# Reading an Interface: A Small Binder Against a Lysozyme

The target is a lysozyme from Sphingomonadaceae, an enzyme of the family that cuts bacterial cell-wall sugars. The binder is a 67-residue miniprotein. Every structure and every binding outcome below is calculated, not measured, and whether any of these designs binds in reality is unknown.

Target sequence: MAASKKTLAGVLGSAALAALTMAGLTSWEGKRNVAYRDIVGIVTACRGTTKGVEMGRVYTDAQCDAMDSASAIEHAEGVRRCTPALTGNQLVAAVLLTYNIGVGRVGGGGYCGSTAARRFNAGDLRGGCEAFRLWNRAGGRVVQGLVNRREYERRLCLTGL

Starting design: MKAKLLSLETYTSGFEEWLAFQVEYTDKKGKIKKEFWNLPYDYLMEYRDEDDTLEEAIIKRVKEVLQ

A model of the two together, with the target as the first chain:
Amino acid sequence: MAASKKTLAGVLGSAALAALTMAGLTSWEGKRNVAYRDIVGIVTACRGTTKGVEMGRVYTDAQCDAMDSASAIEHAEGVRRCTPALTGNQLVAAVLLTYNIGVGRVGGGGYCGSTAARRFNAGDLRGGCEAFRLWNRAGGRVVQGLVNRREYERRLCLTGL
Amino acid sequence: MKAKLLSLETYTSGFEEWLAFQVEYTDKKGKIKKEFWNLPYDYLMEYRDEDDTLEEAIIKRVKEVLQ
């Protein structure tokens, strides 16, 4: 039996949530069709895809679209795995956060090990959203760009609460 | 190691200003490499020493990462 194809809308529950997610990624993830190094030297392409990316390659817009979609689905599935009751704007905001901090696992780093995930799982949606602010450092220092991104994600998360 | 900036482009994507640039450097085996980099301006400025020019900040960051 052939496996069903996943879509971002299917994983998130609506086309509107998928559109909101892709708008957020467009706002905070730069796009380059040429493989490049990010600020910590990770080989990257398109809107932040690192898996399978080869330095020196150029990816078409169609390739980037497919890679970006696959990456968004993977992150959304990771968020749903560790915060399964999360829906709506809170789910979208968590996916955007997870793009930056990684999915991780419970008891470890990343989103699944975060204070935000713990609070969501305890039913504390506002406290979960507020905990996004904790993720504002790189190299041991507060980074203003991360503060700005976290505020966007936090406000999205709080919308409708 | 030796590194020099070959090109630098700034652009806006969403709410952030970005730096896209190409660096030429000599790797640990002595081979000359040319690589593209892409990163947000504000993130680079958090690594910048107070008196650095933009180019100095770029080259320092590249050396720190690639060493």

The starting design is the first template. In its model, three binder strands and two helices meet the target in several patches. Phe15, in a loop, packs on target Ser27, Trp28 and Tyr152, and its backbone pairs with that of Ser27. Nearby, Glu16 leans on target Trp28, and Trp18 covers target Glu29 and Gly30. Glu9 forms a salt bridge with target Arg32, which Tyr11 also packs against.

The third strand, binder residues 35 to 39, lies along target residues 34 to 39. Glu35 pairs with the charge of target Arg37, while Phe36 and Asn38 share backbone hydrogen bonds with that same arginine. The first helix brings Tyr43, Glu46 and Tyr47 to the target. The second brings Arg61, whose side chain hydrogen-bonds to the backbone of target Ile39, along with Val65 and Leu66.

Each candidate below changes one or two residues of the current template. A candidate replaces the template only if it is predicted to be better.

## 1. Tyr47 to Trp

Tyr47 sits on the first helix and packs on target Ile39. What happens if this ring becomes the larger one of tryptophan?

Result: The mutation is predicted to be harmless, with no real change in binding, and the template stays as it is. Trp47 still packs on Ile39 and adds contact with target Ala138. Probably one large aromatic side chain does much the same job here as another.

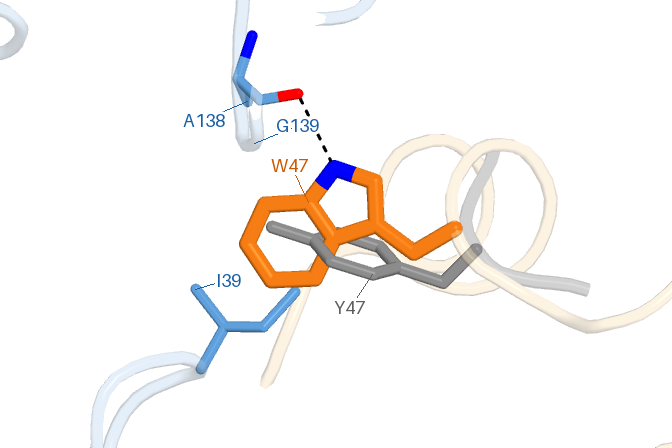
Close-up of Tyr47 to Trp, with target residues Ile39, Ala138 and Gly139; the old side chain is gray, the new one orange and the target blue. Dashes in these pictures mark polar contacts in a single prediction; the text follows the consensus of the predictions, so the two can differ.

## 2. Phe15 to Ser, with Arg61 to His

This candidate carries two mutations. Phe15 packs on target Ser27, Trp28 and Tyr152 and shares a backbone hydrogen bond with Ser27. Arg61, on the second helix, hydrogen-bonds to the backbone of target Ile39. Can the binder give up a big ring at one place and swap a basic side chain at the other?

Result: The pair scores level with the template, which is kept. Ser15 makes only slight contact with target Trp28, Gly145 and Asn148, while His61 keeps the hydrogen bond to Ile39. Elsewhere, Trp37 gains contact with target Gly41 and Tyr43 trades Leu146 for Ala138, but Tyr47 lets go of Ile39. The contacts do not explain why losing so much of Phe15's packing costs so little.

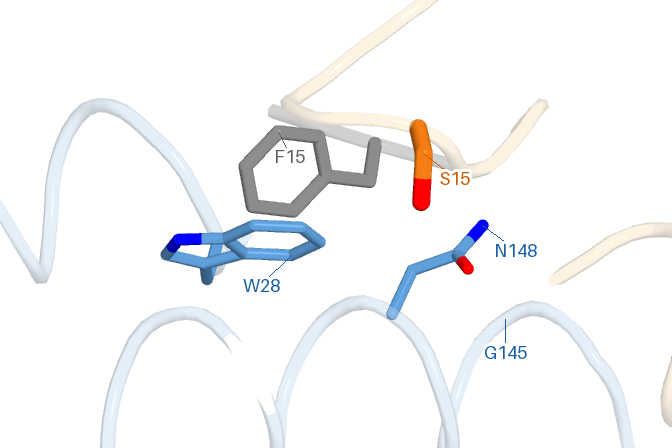
Close-up of Phe15 to Ser, with the old binder laid onto the new pose and target residues Trp28, Gly145 and Asn148.

## 3. Tyr25 to Phe, with Trp37 to Phe

Tyr25, on the second strand, only grazes target Arg37. Trp37, on the third, packs on target Arg37 and Asp38. Does the binder tolerate losing a hydroxyl at one position and a larger ring system at the other?

Result: This candidate is expected to be a weaker binder, so the template is unchanged. The model does not place it reliably on the target, and its new contacts cannot be read. The smaller ring of Phe37 may cover less of the target than tryptophan does, but the two mutations are not separated.

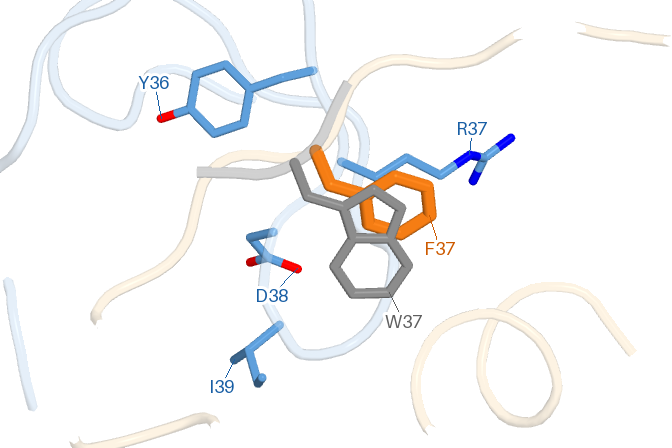
Close-up of Trp37 to Phe, with target residues Tyr36, Arg37, Asp38 and Ile39.

## 4. Glu35 to Gln, with Leu44 to Asp

Glu35 forms a salt bridge with target Arg37 and also packs on it and on Met55. Leu44, on the first helix, lightly touches target Ile39. What if the first loses its charge while the second gains one?

Result: The pair is predicted to impair binding, and the template carries on. No dependable placement emerges, so there are no new contacts to compare. A likely factor is that glutamine is close to glutamate in size but has no charge to offer Arg37. Asp44 could also contribute.

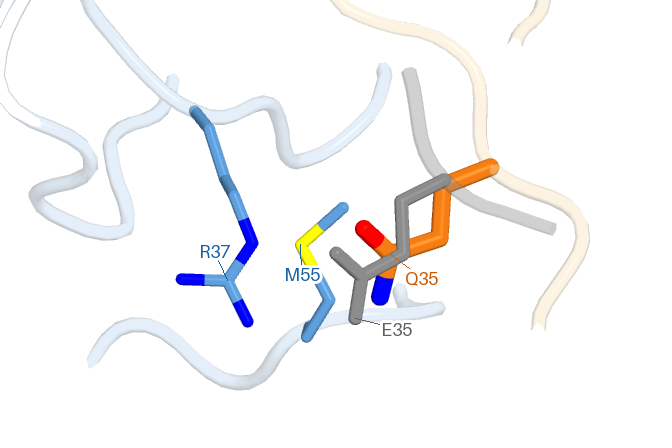
Close-up of Glu35 to Gln, with the variant laid onto the earlier design's pose and target residues Arg37 and Met55.

## 5. Phe36 to Tyr, with Leu44 to Lys

Phe36 packs on target Val34 and Tyr36, and its backbone pairs with that of Arg37. Leu44 still lies lightly against target Ile39. Is there room for an added hydroxyl at position 36 and a positive charge at position 44?

Result: The candidate scores below the template, which remains in place. Again the modelled pose is too uncertain to show what the new side chains touch. One plausible reason is that a charged lysine suits the neighbourhood of oily Ile39 less well than leucine does. The share due to Tyr36 is unknown.

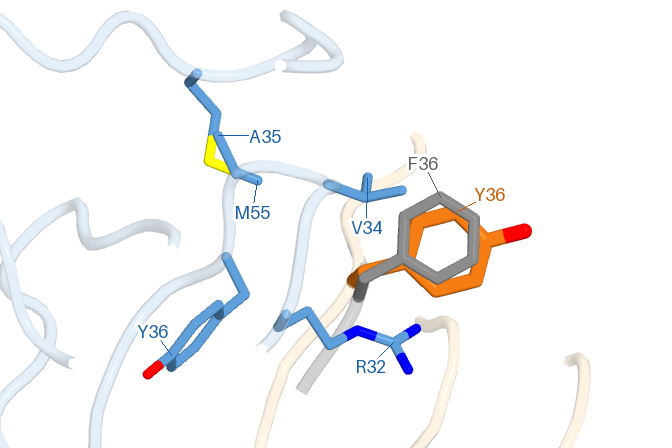
Close-up of Phe36 to Tyr, with target residues Arg32, Val34, Ala35, Tyr36 and Met55.

## 6. Glu35 to Tyr

Here Glu35 changes alone. It holds a salt bridge with target Arg37 and packs on Arg37 and Met55. Could a large aromatic ring replace that charge?

Result: The mutation is expected to hurt, and the template does not change. The binder has no trustworthy placement in this model, so the fate of the ring is unclear. The probable reason is the missing negative charge, since tyrosine cannot form the salt bridge with Arg37.

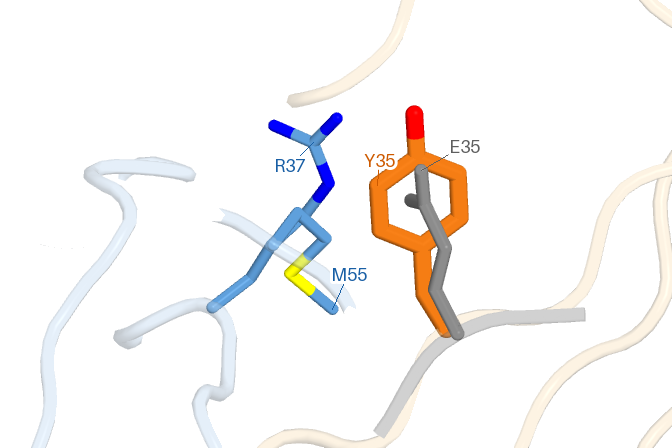
Close-up of Glu35 to Tyr, with the variant laid onto the earlier design's pose and target residues Arg37 and Met55.

## 7. Glu35 to Asp

The same glutamate, with the same contacts to target Arg37 and Met55, now becomes aspartate. The charge stays but the side chain is shorter. Which matters more, charge or reach?

Result: The candidate is predicted to bind about as well as the template, which is retained. Asp35 keeps both the salt bridge and the packing on Arg37 but loses Met55, while Trp37 gains contact with target Gly41. Keeping the negative charge beside Arg37 probably matters more than the lost packing.

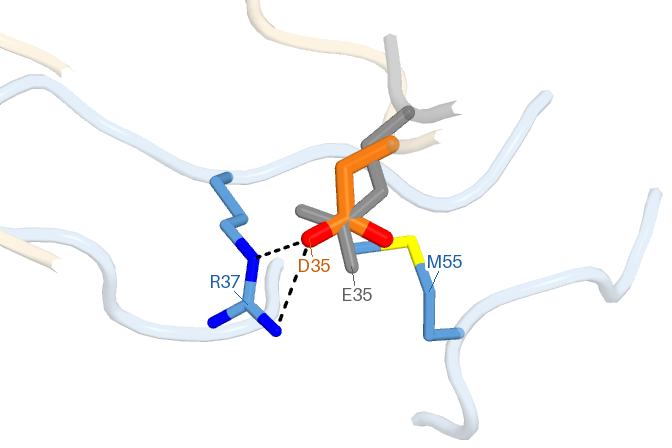
Close-up of Glu35 to Asp, with target residues Arg37 and Met55.

## 8. Glu46 to Ala

Glu46 sits on the first helix. Its side chain packs on target Val143, and its backbone hydrogen-bonds to target Arg141. What follows if the side chain is cut back to a single methyl group?

Result: The mutation is predicted to improve binding by a large margin, and this candidate becomes the new template. The backbone hydrogen bond to Arg141 survives, and Ala46 now packs on target Ala138. Tyr43 gains Ile39, and Tyr47 gains Ala138 and Gly139. A small, uncharged residue probably lets the helix sit better against this part of the target.

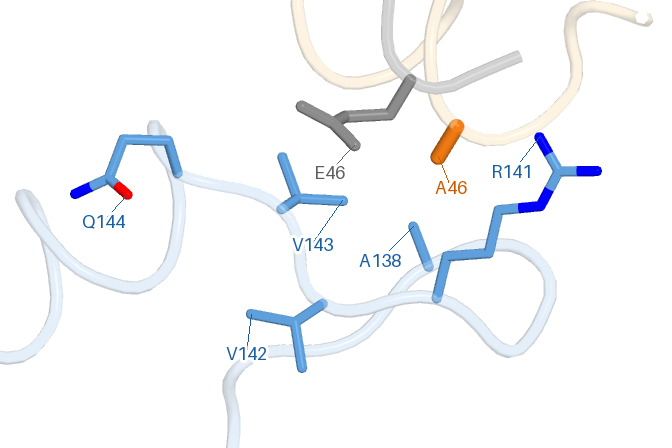
Close-up of Glu46 to Ala, with target residues Ala138, Arg141, Val142, Val143 and Gln144.

## 9. Ala3 to Val

Ala3 lies on the first strand and has no lasting contact with the target. Does a slightly larger oily side chain there matter?

Result: It is predicted to be harmless, scoring neither clearly above nor clearly below the template, which is kept. Val3 has no steady target contact either. A residue this far from the interface has little obvious way to affect it.

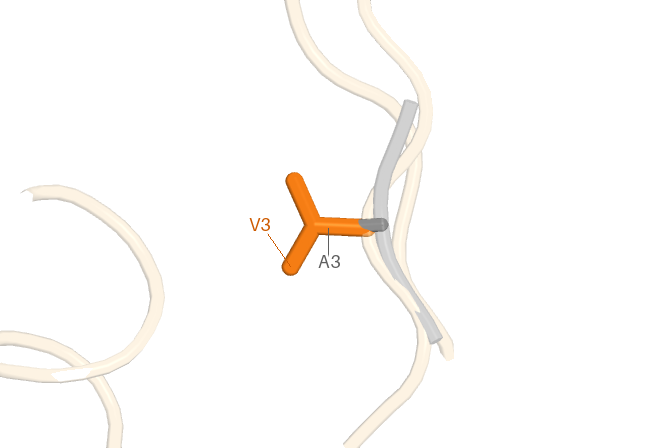
Close-up of Ala3 to Val, with no target residue near enough to be drawn.

## 10. Asn38 to Arg, with Ala46 to Phe

Asn38, on the third strand, packs on target Arg32 and Tyr36 and pairs through its backbone with Arg37. Ala46 packs on target Ala138, with its backbone bonded to Arg141. Can both positions accept much larger side chains?

Result: Together they are predicted to be very harmful, and the template stands. The model offers no reliable pose from which to read contacts. Phenylalanine is probably too bulky where alanine fits closely, although Arg38 may be equally to blame.

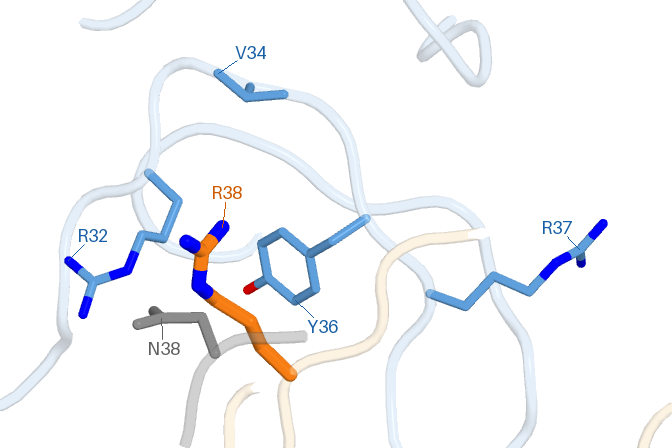
Close-up of Asn38 to Arg, with target residues Arg32, Val34, Tyr36 and Arg37.

## 11. Glu16 to Gln

Glu16, on the second strand, packs on target Trp28. Glutamine is almost the same size but neutral. Does removing the charge make a difference?

Result: The mutation is predicted to be helpful, and the candidate becomes the template. Gln16 still packs on Trp28, and its side chain now hydrogen-bonds to that residue's backbone. This comes even though Glu9 loses its salt bridge with target Arg32 and Tyr11 its packing there. The neutral amide probably suits this spot better because it can hydrogen-bond without bringing a charge.

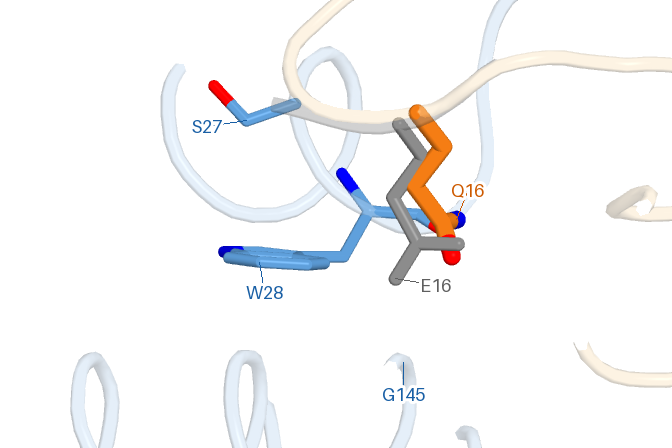
Close-up of Glu16 to Gln, with target residues Ser27, Trp28 and Gly145.

## 12. Tyr11 to Phe, with Asn38 to Asp

In the current template, Tyr11 has only faint contact with target Arg32. Asn38 packs on target Arg32 and Tyr36 and shares a backbone hydrogen bond with Arg37. Would a negative charge at position 38, facing Arg32, be an advantage?

Result: The pair scores far below the template, which is not replaced. Yet Asp38 keeps every contact of Asn38 and adds a salt bridge with Arg32, while Phe11 touches Arg32 as faintly as before. The contacts do not account for the loss, and neither mutation can be singled out.

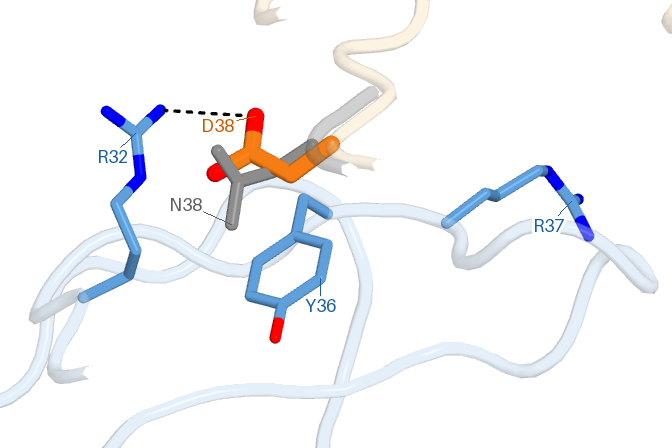
Close-up of Asn38 to Asp, with target residues Arg32, Tyr36 and Arg37.

## 13. Ala46 to Arg

Ala46 packs on target Ala138, and its backbone bonds to Arg141. What does a long, positively charged side chain do here?

Result: It is expected to make a much weaker binder, and the template is untouched. Arg46 packs on target Arg141 and Val143, placing two positive charges close together. Glu9 and Tyr11 regain Arg32, but Tyr43 and Arg61 lose their packing on Ile39, and Arg48 loses its backbone bond to Arg141. Repulsion between like charges is a likely cause.

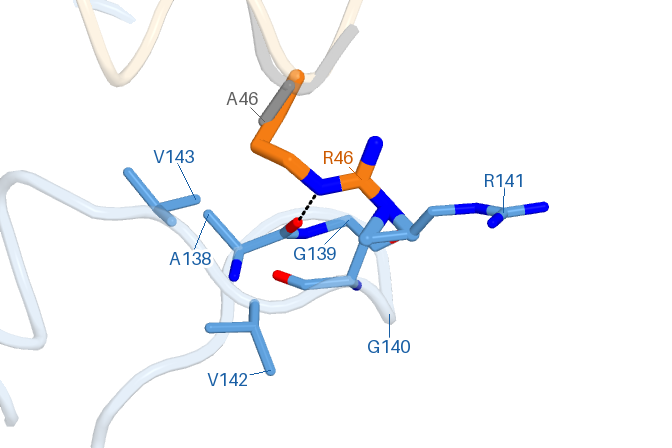
Close-up of Ala46 to Arg, with target residues Ala138, Gly139, Gly140, Arg141, Val142 and Val143.

## 14. Phe36 to His, with Tyr47 to Leu

Phe36 packs on target Val34 and Tyr36, with a backbone link to Arg37. Tyr47 now packs on target Ile39, Ala138 and Gly139. Can both aromatic residues be replaced, one by a more polar ring and the other by a smaller oily chain?

Result: The candidate is predicted to impair binding, so the template persists. His36 keeps all the listed contacts of Phe36, but Leu47 retains only Ile39. Around them, Asp42 loses Gly145 and Ala46 trades Ala138 for Val143, while Glu9 regains its salt bridge and Tyr43 reaches Gly145. The smaller side chain at 47 may be part of the reason, though the pair is not separated.

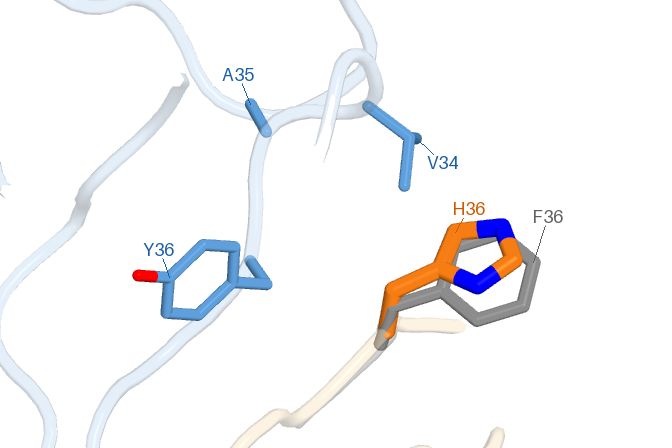
Close-up of Phe36 to His, with target residues Val34, Ala35 and Tyr36.

## 15. Ala20 to Val

Ala20, on the second strand, just brushes target Arg32. Is a little more bulk worth having?

Result: The mutation is predicted to make no real difference, and the template is still the one to beat. Val20 does pack on Arg32, but this extra contact brings no clear predicted gain. Perhaps a small oily group has little to offer a charged arginine.

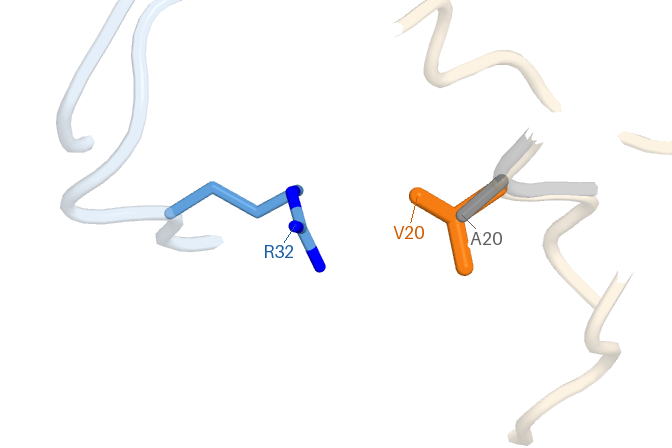
Close-up of Ala20 to Val, with target residue Arg32.

## 16. Ser13 to Gln, with Leu44 to Met

Ser13, near the end of the first strand, lightly touches target Ser27 and Gly30. Leu44 makes slight contact with target Ile39. What do a longer polar side chain at 13 and a different oily one at 44 bring?

Result: The pair is expected to help, and it becomes the template. Gln13 packs on target Gly30 and Lys31, and its side chain hydrogen-bonds to the backbone of Lys31. Met44 touches Ile39 as lightly as leucine did, and Asp42 loses its packing on Gly145. The longer reach of Gln13 is the likelier source of the gain, but the mutations are not tested apart.

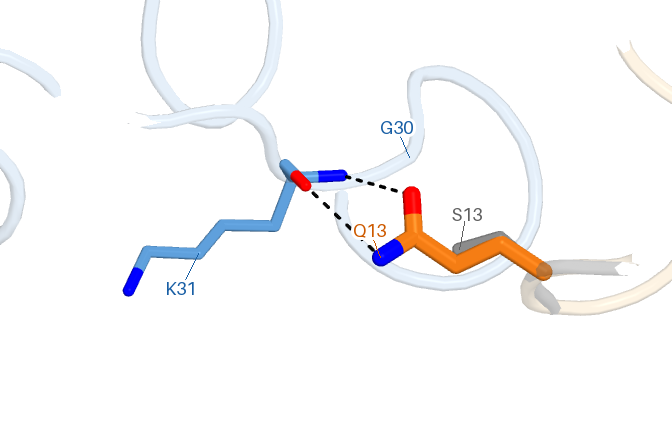
Close-up of Ser13 to Gln, with target residues Gly30 and Lys31.

## 17. Arg61 to Ile

Arg61 packs on target Ile39, and its side chain hydrogen-bonds to that residue's backbone. Could an oily side chain do better against an oily neighbour?

Result: It is predicted to be strongly harmful, and the template is kept. Ile61 still packs on Ile39, but the hydrogen bond is gone. New salt bridges from Glu9 to Arg32 and from Asp49 to Arg141 do not make up for it. The lost hydrogen bond is the probable reason, as isoleucine's side chain cannot form one.

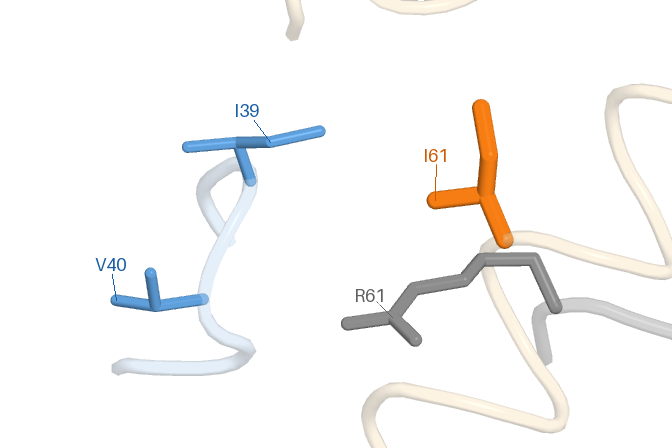
Close-up of Arg61 to Ile, with target residues Ile39 and Val40.

## 18. Ala46 to Glu

Ala46 packs on target Ala138, with its backbone bonded to Arg141. In a binder that has changed elsewhere, is glutamate acceptable here again?

Result: The candidate scores far below the template, which does not move. Glu46 packs on Val143 but loses Ala138 and the backbone bond to Arg141. Arg48 loses its own backbone bond to Arg141, and Asp42 its hydrogen bond to Gly145, although Tyr43 gains Gly145. The larger side chain probably disturbs the close fit that alanine allows.

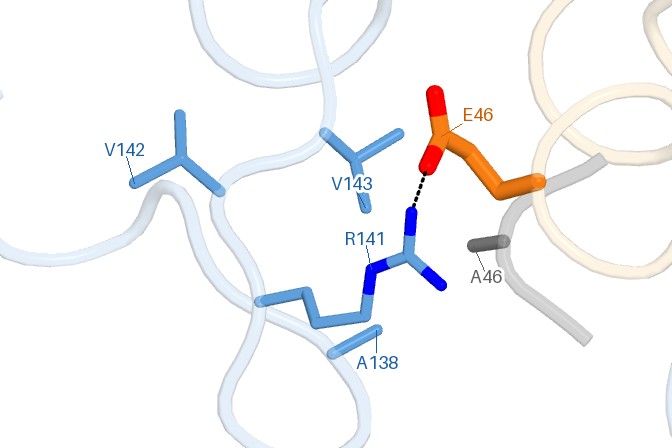
Close-up of Ala46 to Glu, with target residues Ala138, Arg141, Val142 and Val143.

## 19. Trp18 to Tyr, with Arg61 to Tyr

Trp18 packs on target Glu29 and Gly30. Arg61 packs on target Ile39 and hydrogen-bonds to its backbone. Can tyrosine, both aromatic and able to hydrogen-bond, serve in both places?

Result: The pair is predicted to weaken binding greatly, and the template holds. Tyr18 gains hydrogen bonds to the backbones of Trp28 and Gly30 but no longer packs on Glu29. Tyr61 keeps both of Arg61's contacts. Elsewhere, Glu9 and Tyr11 regain Arg32, while Trp37 swaps Asp38 for Gly41 and Tyr47 loses Ile39. Tyrosine's smaller size at 18 may matter, but the contacts leave the scale of the loss unexplained.

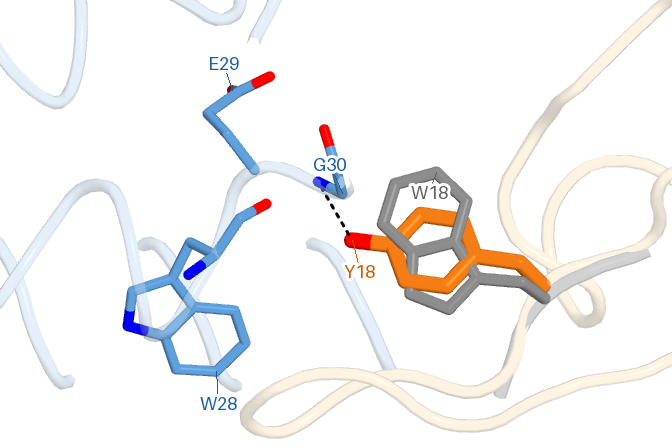
Close-up of Trp18 to Tyr, with target residues Trp28, Glu29 and Gly30.

## The best design

The overall best is the template formed by Ser13 to Gln and Leu44 to Met, which also carries Glu46 to Ala and Glu16 to Gln. It is predicted to be a far stronger binder than the starting design.

Final design: MKAKLLSLETYTQGFQEWLAFQVEYTDKKGKIKKEFWNLPYDYMMAYRDEDDTLEEAIIKRVKEVLQ

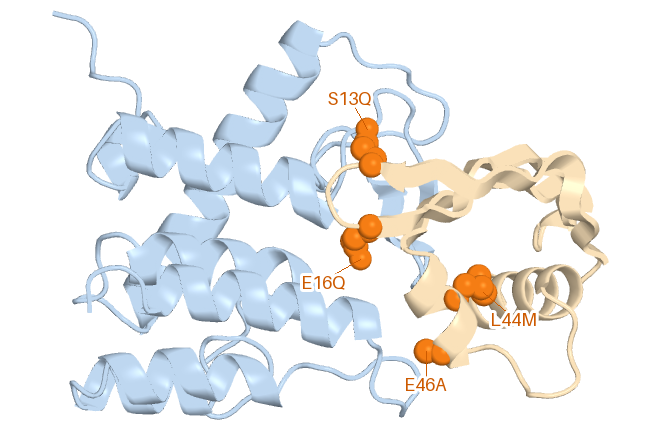
The whole final complex, with the target pale blue, the binder pale orange and the side chains that differ from the start shown as orange spheres.

## What this target wants from a binder

The clearest lesson is at position 46, beside target Ala138 and Arg141. The predictions favor alanine there. Glutamate and arginine are each strongly unfavorable when tested alone, and phenylalanine fails in a pair. Keep this helix face small and uncharged.

Opposite target Arg37, position 35 needs a negative charge. Glutamate and aspartate are predicted to serve equally well, while tyrosine does not, and glutamine fares badly in a pair. At position 61, the predictions favor a side chain that hydrogen-bonds to the backbone of Ile39. That bond is not sufficient, however, since the pair containing Tyr61 keeps it and still does poorly.

Near target Trp28, Gly30 and Lys31, neutral polar side chains look useful. Gln16 is supported on its own, and Gln13 only together with Met44. At 44, the oily residues leucine and methionine appear in the favored designs, while both pairs that put a charge there score worse.

Aromatic residues are the cautious choice at 18, 36, 37 and 47. Tryptophan is as good as tyrosine at 47, but the evidence against smaller or more polar replacements at these four positions comes only from pairs. Asn38 is also best left alone, since both pairs that change it do much worse, even the one that gains a salt bridge. Phe15 looks more replaceable than its many contacts suggest, though that too was seen only in a pair.

Finally, more contacts do not guarantee a better prediction. Added packing on Arg32 from position 20 changes nothing, and regained salt bridges from Glu9 accompany several poor candidates. The predictions favor a close fit at 46, a matched charge at 35 and well-placed hydrogen bonds at 16 and 61 over contact for its own sake.